User: The target is a tail fiber assembly protein from Enterobacteriaceae: MVVNIILWDGEDNGFAKDIDGELIAIPEDIQVGIGWSYDGEKFTSPPEPNKTKEQLIQEANLEKEGRINSANEYMNSKQWPGKAAIGRLKGEELAQYNLWLDYLDALEAVDTSTAPEIDWPQQPE

The starting antibody Fv is: VH: QVQLVQSGAEVKKPGASVKVSCKAFGYTFTDDSMHWVRQAPGQGLEWVGWIRPDNGRTRYAQKFQGRVTMTRDTSISTAYMELSRLRSDDTAVYYCARGEPYRHYVFDSWGQGTMVTVSS VL: DIQMTQSPSSVSASVGDRVTIACQASQYLWGYLNWYQQRPGKAPQLLIYKISNLESGVPSRFSGSGSGTDFTLTINSLQPEDFATYYCQQGSNLPLTFGGGTKLEIK

A model of the two together, with the target as the first chain:
């Protein structure tokens, strides 16, 4: 793990032997920070910081809206709402429309305060 | 560095139960979900369920509902999976895996696996 | 449940080859597609998360791509340590599900 970054002219005046650890030259065009890992070839940045609970809920709300919008777009692409309104939707298509409406109701009822572990409804097949 | 250490291999007869443990190191045990995934010999990976260590809430795959129980002991950072009414097709390696919440069910750390053999 | 279909189930290749592995979901995943590598006798290890993000420490010869329901793992210039089984996994809906695996063998 990178524990310190120093500016060094490369002259050996005993400095390298006094360091508890390894000295590794940073390539010219690479940014490296304290806490980064090194595998003998590449430096890797640390993981992103944990999000707050409020941030996770906000992301869940955006995902909920996206899933709702996608369900509406699918049903509209099939012209199901218009067909249902004028009595033209029947049989297997009507059964599918009802399943998608149930799915939409379930999506709208999702409690995003349980983020990030949300049990999203399964969309119809 | 995250490490998950599981209990040792088990041999059981059909109809018995098995309880596998998974002790967590290197992170705050209650911050992340613990998942269980199994792999029958020569087969792929199958999700069994998860537990939230902070409150004990669980979700199980329907296939295991009624036979699996997941628990934890937060004082020793250990998760448990108990599978009852064992059948020969429950023979598998059982893994625990950490699911970081902010990465939405990404399993970034896995236990070494526990072989459970169910034979007459 | 979301079914995850991987192809091929196995592939033979030589060191230095380029290999692609396909993964198809039975419904839209919202970007929650992950890849794991499993060496013989070992636990799986995370390789790629959310389609294309390399996990820390994973070599750049691995890449992921795709969208919606169709995804690809690519390994450029195979190394001896890459001979393993690869799994895709969806994180969109419970139950979480995995592809059937692709075993990459040395030719």

Where do they meet?

Reply: The heavy chain gathers around a target loop carrying P116, E117 and D119. The light chain covers a helix bearing E63, G66, R67 and S70, plus the stretch from W120 to Q123. Numbering is sequential along each chain, with antibody residues marked heavy or light. Every structure and binding verdict here comes from computation, not experiment.

User: In CDR-L3, light S92 hydrogen-bonds to target R67, and light L94 grazes target D119 and Q122. Does the light S92T+L94D design hold the target more tightly?

Reply: Seemingly not; its predicted grip loosens, and no reliable pose emerges. Aspartate may repel target D119, or threonine may crowd R67, but the effects cannot be separated. The start remains the working design.

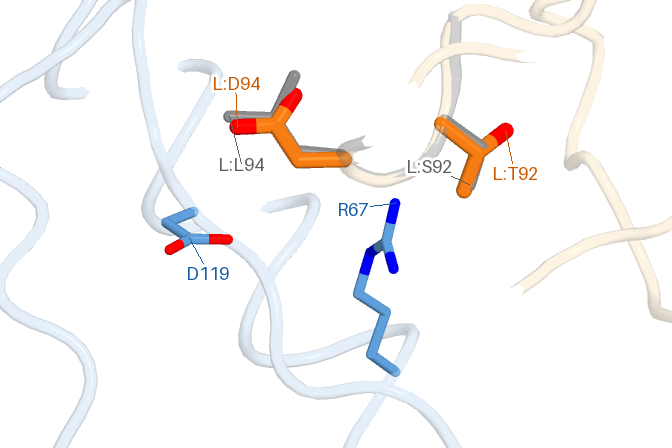
Light S92T+L94D is laid onto the earlier pose near target R67 and D119, with old side chains gray, new ones orange and target residues blue. Each close-up shows one of several predicted models, with close polar atoms joined by dashes; the discussion ignores those that don't recur across predictions.

User: In CDR-H3, heavy P101 rests against target P116, and heavy Y102 against target N50 and K51. Does heavy P101I+Y102H make a better binder?

Reply: Yes, in the prediction it does. Heavy I101 still meets P116, while heavy H102 keeps both neighbours and adds hydrogen bonds to N50 and the K51 backbone. Those bonds or isoleucine's greater reach could help, though neither mutation earns the credit alone. Both enter the working design.

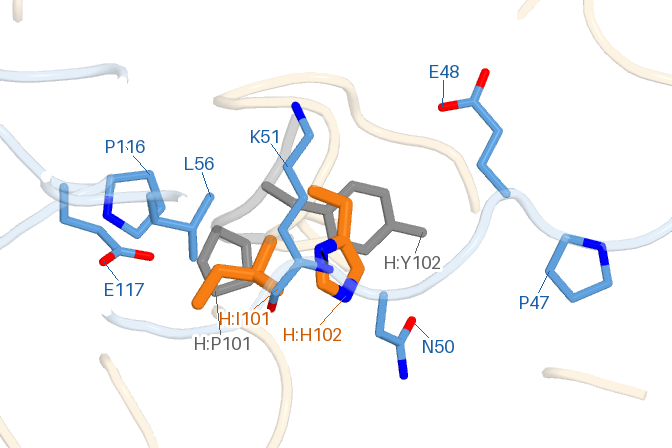
Heavy P101I+Y102H is shown with target N50, K51 and P116.

User: Heavy I101 now sits against target P116. Give me a call on heavy I101Y: keep, cut, or indifferent?

Reply: Keep; predicted binding improves. Tyrosine retains P116, reaches target L56, and hydrogen-bonds to target K53 and the A115 backbone. A broad ring with a polar tip probably suits this gap between helix and loop. The working design now carries heavy Y101 and H102.

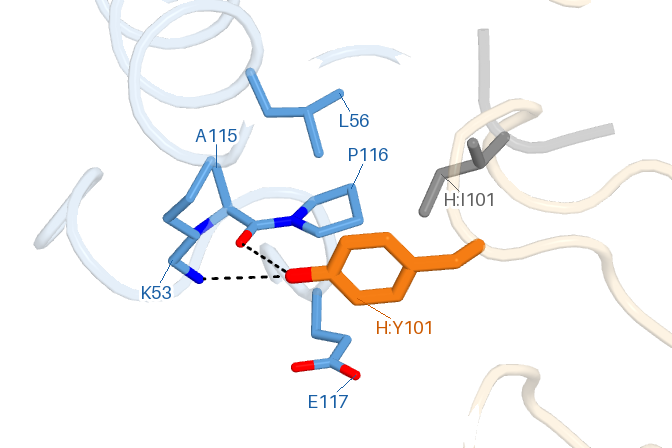
Heavy I101Y is shown among target K53, L56, A115 and P116.

User: Light W30 in CDR-L1 lies across target G66, R67 and S70, while light S56 in CDR-L2 brushes target T44 and S45. Is light W30Q+S56Q favourable for binding?

Reply: No, it is predicted to be strongly unfavourable, with no dependable pose. Glycine leaves an open patch on the helix that a flat ring can cover, so losing tryptophan is the likelier cause, although the pair does not isolate it.

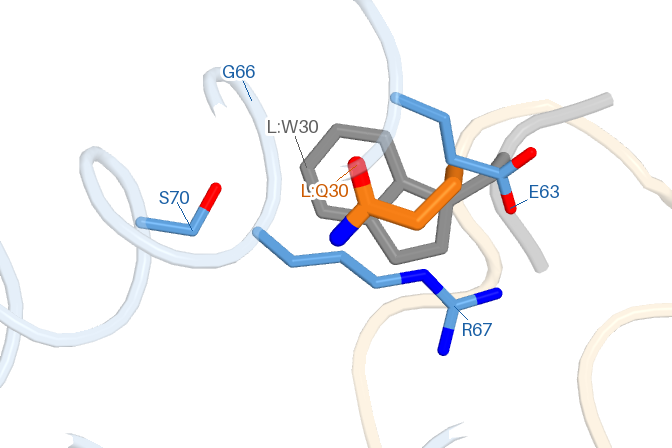
Light W30Q is shown against target E63, G66, R67 and S70.

User: Light I51 in CDR-L2 has no lasting target contact, and light N93 in CDR-L3 hydrogen-bonds to the backbone of target W120 and P121. Does light I51V+N93D hold on more tightly?

Reply: Seemingly not; its modelled grip loosens sharply, and its placement is uncertain. Aspartate lacks asparagine's side-chain hydrogen-bond donor, which may break the backbone pairing. An indirect effect of light I51V remains possible.

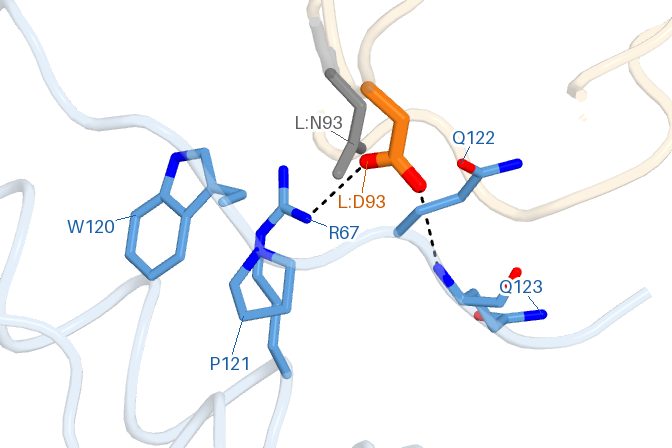
Light N93D is shown near target R67, W120 and P121.

User: Back to light W30, over target G66, R67 and S70. Does light W30Y alone make a better binder?

Reply: No, a worse one by prediction. Tyrosine keeps R67 and S70 but gives up G66, suggesting that the smaller ring covers too little helix. Heavy Y101 also loses its bonds to target K53 and A115. Tryptophan stays.

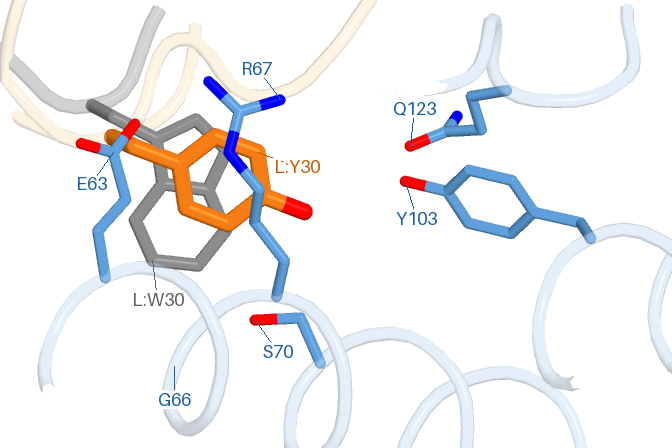
Light W30Y is shown beside target G66, R67 and S70.

User: Heavy H102 touches and hydrogen-bonds to target N50. Keep, cut, or indifferent on reverting it with heavy H102Y?

Reply: Indifferent; computed binding is about flat. Tyrosine contacts target N50 and L56 without the hydrogen bond, and light S60 picks up target Q31. Heavy Y101 loses target L56 and its bonds to K53 and A115. Gains may offset losses, so histidine looks dispensable here, though it stays in the working design.

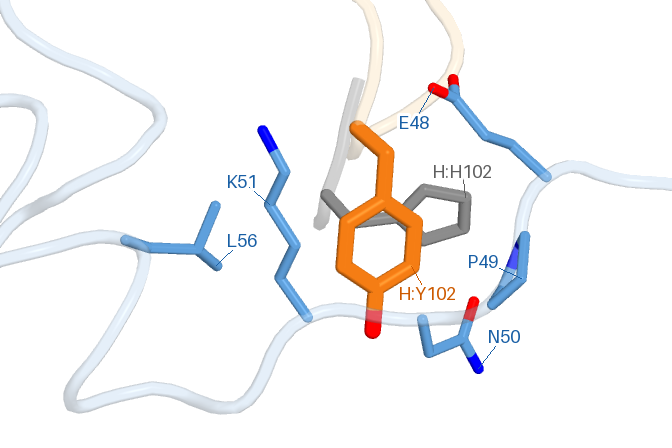
Heavy H102Y is shown with target N50, K51 and L56.

User: Light W30 covers the target helix, and light N93 bonds to the backbone of target W120 and P121. Is light W30Y+N93Y a favourable change?

Reply: No, the prediction is very unfavourable and offers no trustworthy pose. The drop exceeds that of light W30Y alone, implicating light N93Y. A bulky ring probably cannot reproduce the small amide's fit against the backbone.

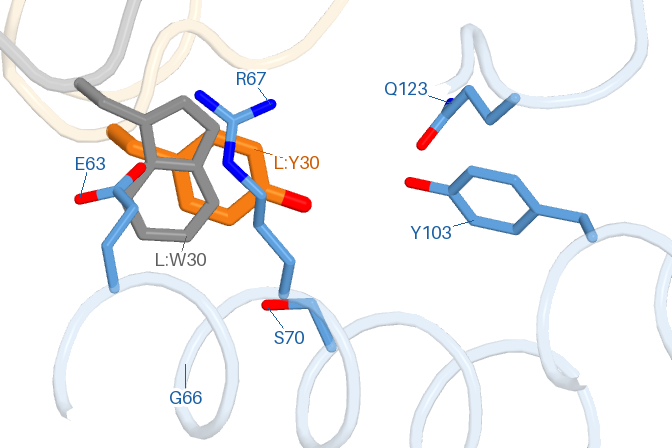
The light W30Y half of the pair is shown with target G66, R67 and S70.

User: Heavy R52 in CDR-H2 forms a salt bridge with target E117, while light N93 holds the target backbone. Does heavy R52H + light N93W grip more tightly?

Reply: Seemingly not; the expected grip is far looser, with no settled arrangement. Histidine is shorter and mostly uncharged, so it probably forfeits the salt bridge, and tryptophan may crowd the backbone site. Either could be responsible.

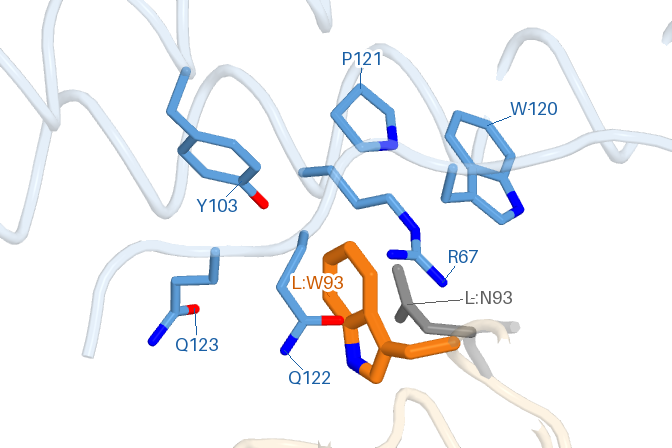
Light N93W is laid onto the earlier pose near target R67, W120 and P121.

User: Light Q27 in CDR-L1 leans on target Q123 and hydrogen-bonds to its backbone. Does light Q27N improve the binder?

Reply: No, it is predicted to make a worse one. Asparagine preserves both interactions, but the pose shifts. Light W30 loses target G66, and heavy Y101 trades its bonds to target K53 and A115 for one to the K51 backbone. The shorter side chain may tug the antibody out of position, and glutamine stays.

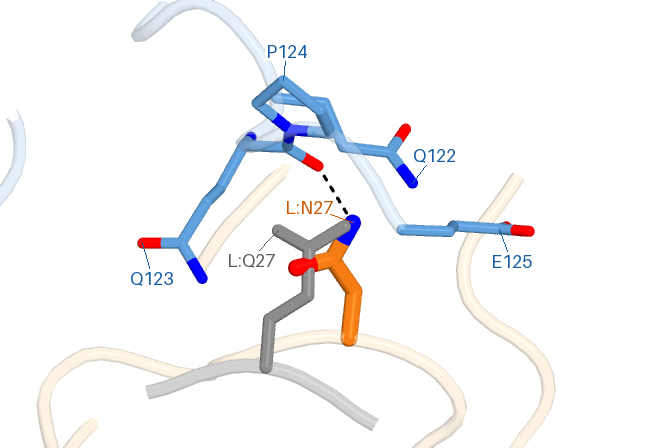
Light Q27N is shown alongside target Q122, Q123, P124 and E125.

User: In CDR-H3, heavy H102 bonds to target N50, and heavy H104 to the backbone of target P116. What is the call on heavy H102Y+H104A: keep, cut, or indifferent?

Reply: Indifferent; predicted binding hardly moves. Heavy Y102 meets target E48, and heavy A104 rests on P116. Heavy Y105 gains a bond to the target I118 backbone, and light L94 reaches target D119. However, heavy Y101 loses target K53, A115 and P116, and heavy R52 nears the like charge of K53. These changes plausibly cancel, and neither mutation is carried forward.

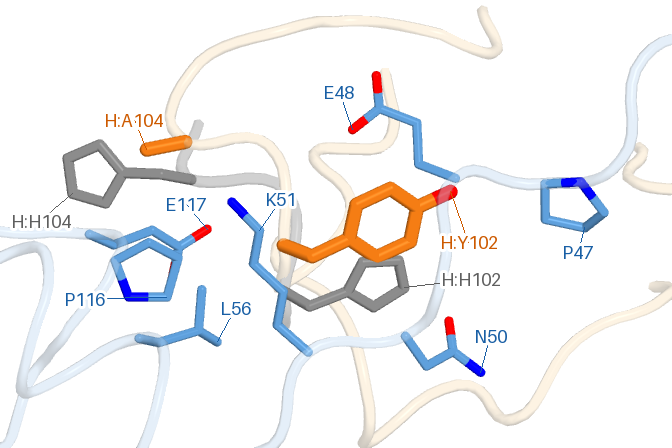
Heavy H102Y+H104A is shown with target E48, N50 and P116.

User: Light S92 bonds to target R67, next to light N93 on the backbone of target W120 and P121. Does light S92V+N93T hold on more tightly?

Reply: Seemingly not; its computed grip weakens greatly, and no clear pose remains. Valine has no hydroxyl to offer R67, and threonine lacks asparagine's amide, so both neighbouring attachments may suffer.

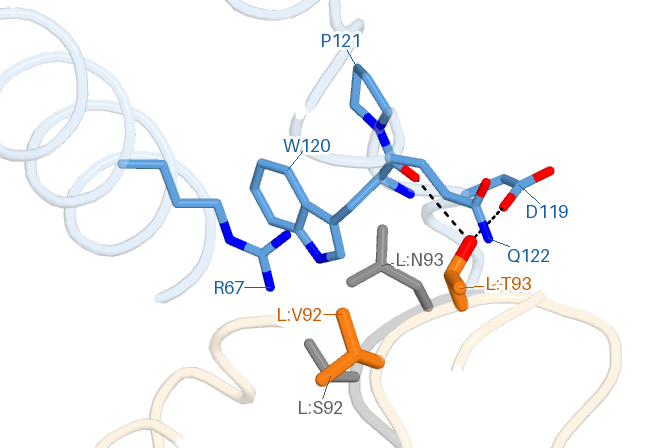
Light S92V+N93T is shown near target R67, W120 and P121.

User: Take light W30 on the helix and light N93 on the target backbone again. Does light W30Y+N93D make a better binder?

Reply: No, a far worse one in the prediction, without a credible pose. Light W30Y alone costs less, which points to the aspartate. It matches asparagine in size, so the trouble is probably its charge or missing donor.

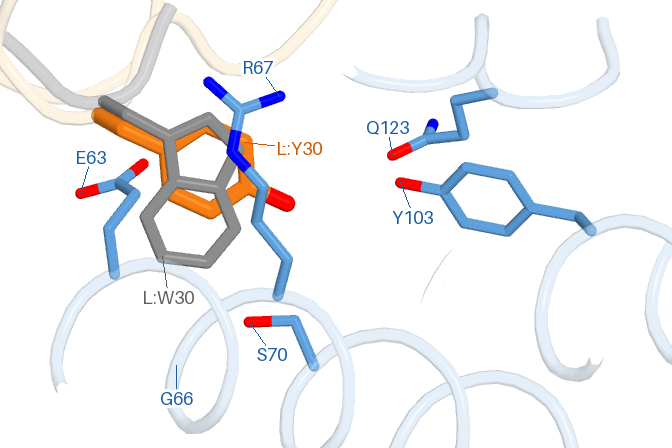
Light W30Y from this pair is shown facing target G66, R67 and S70.

User: Light S92T+N93H changes the partners of target R67 and the W120 and P121 backbone in another way. Keep, cut, or indifferent?

Reply: Cut; expected binding worsens greatly, and the contacts cannot be placed reliably. Both new residues can form hydrogen bonds, so shape seems to matter as well as polarity, though each mutation's share is unknown.

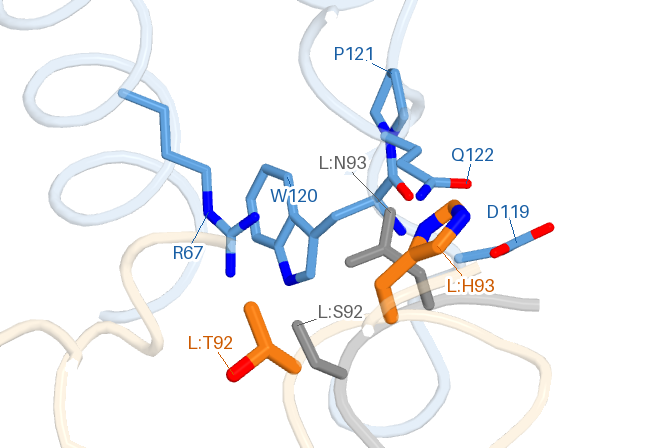
Light S92T+N93H is shown with target R67, W120 and P121.

User: Light Y49, in the framework, touches and hydrogen-bonds to target E48. Light N53 in CDR-L2 makes no consistent contact. Is light Y49N+N53S favourable?

Reply: No, it is predicted to be unfavourable. Neither new residue engages the target steadily, and heavy Y101 loses its bonds to target K53 and A115. Asparagine is probably too short to reach E48, although light N53S may contribute. The working design is unchanged.

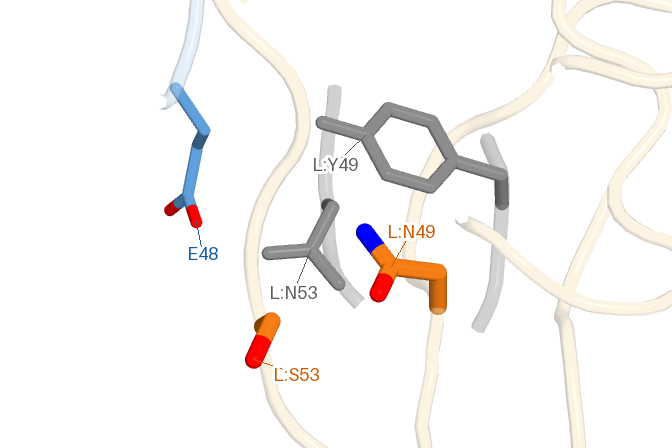
Light Y49N+N53S is shown with target E48.

User: Light S56 only skims target T44 and S45. Does light S56Y tighten the hold?

Reply: Seemingly not; the modelled grip stays similar. Tyrosine reaches target P47, while heavy Y101 loses its bond to the target A115 backbone. An extra contact at the rim may be worth little, and serine stays.

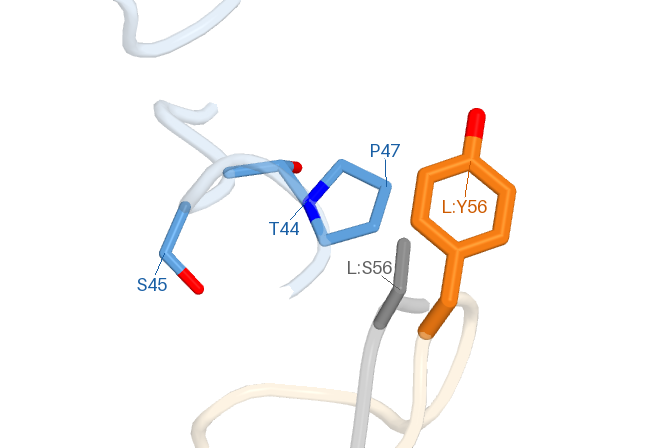
Light S56Y is shown beside target T44, S45 and P47.

User: Heavy H104 bonds to the backbone of target P116, and heavy Y105 now just grazes target I118. Does heavy H104P+Y105W make a better binder?

Reply: Yes, a far better one by prediction. Heavy P104 nestles against target P116 and E117, and heavy W105 also presses on E117. Heavy Y101 gains E117 while leaving target L56, and light L94 settles against target D119. Proline may stiffen CDR-H3 while tryptophan supplies a broader surface, together outweighing the lost hydrogen bond. Their shares are unresolved, and both join the working design.

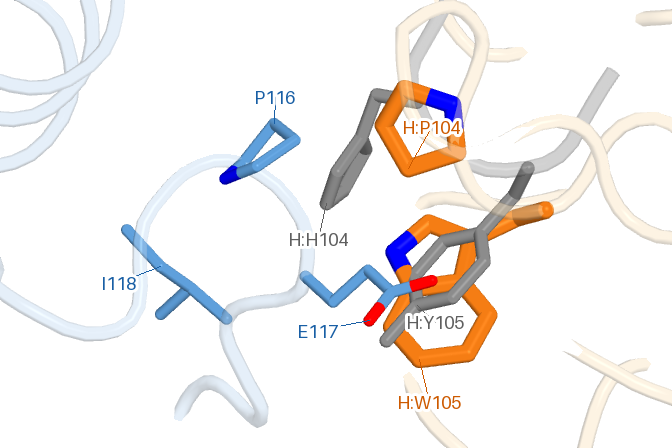
Heavy H104P+Y105W is shown with target P116, E117 and I118.

User: Which design ranks highest overall?

Reply: The one carrying heavy P101Y+Y102H+H104P+Y105W, with the light chain unchanged. It has a confidently modelled interface and is predicted to bind far better than the start: VH: QVQLVQSGAEVKKPGASVKVSCKAFGYTFTDDSMHWVRQAPGQGLEWVGWIRPDNGRTRYAQKFQGRVTMTRDTSISTAYMELSRLRSDDTAVYYCARGEYHRPWVFDSWGQGTMVTVSS VL: DIQMTQSPSSVSASVGDRVTIACQASQYLWGYLNWYQQRPGKAPQLLIYKISNLESGVPSRFSGSGSGTDFTLTINSLQPEDFATYYCQQGSNLPLTFGGGTKLEIK

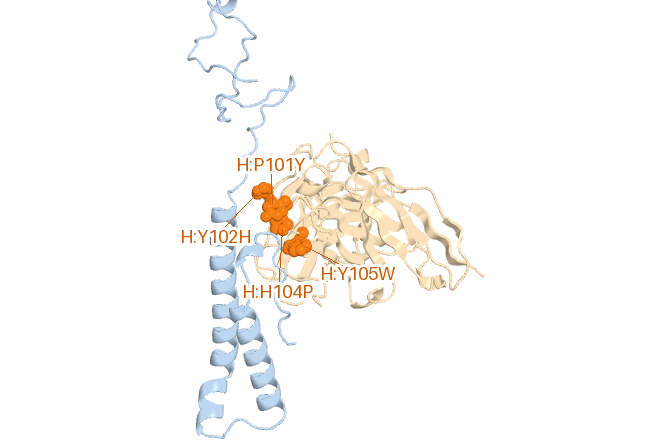
The whole final complex is shown with the target pale blue, the antibody pale orange and side chains that differ from the start as orange spheres.

User: What does this target want from a binder?

Reply: The predictions favour close packing around target P116 and E117, with tyrosine at heavy 101 and the proline and tryptophan pair at heavy 104 and 105. Heavy 102 appears to accept histidine or tyrosine. In the best model, heavy W50 also lies against E117, and heavy R52 and R59 answer the negative charges of target E117 and D119.

On the light chain, they favour a large aromatic, light W30, over target G66, with light Y32 bonding to target E63 nearby. Small polar residues complete the fit: light S92 for target R67 and light N93 for the backbone of target W120 and P121. Every design replacing light N93 is predicted to bind far worse, though each carries another mutation too. The predictions also argue against shrinking light W30, shortening light Q27 and, less certainly, replacing light Y49 or putting a branched side chain at light 92.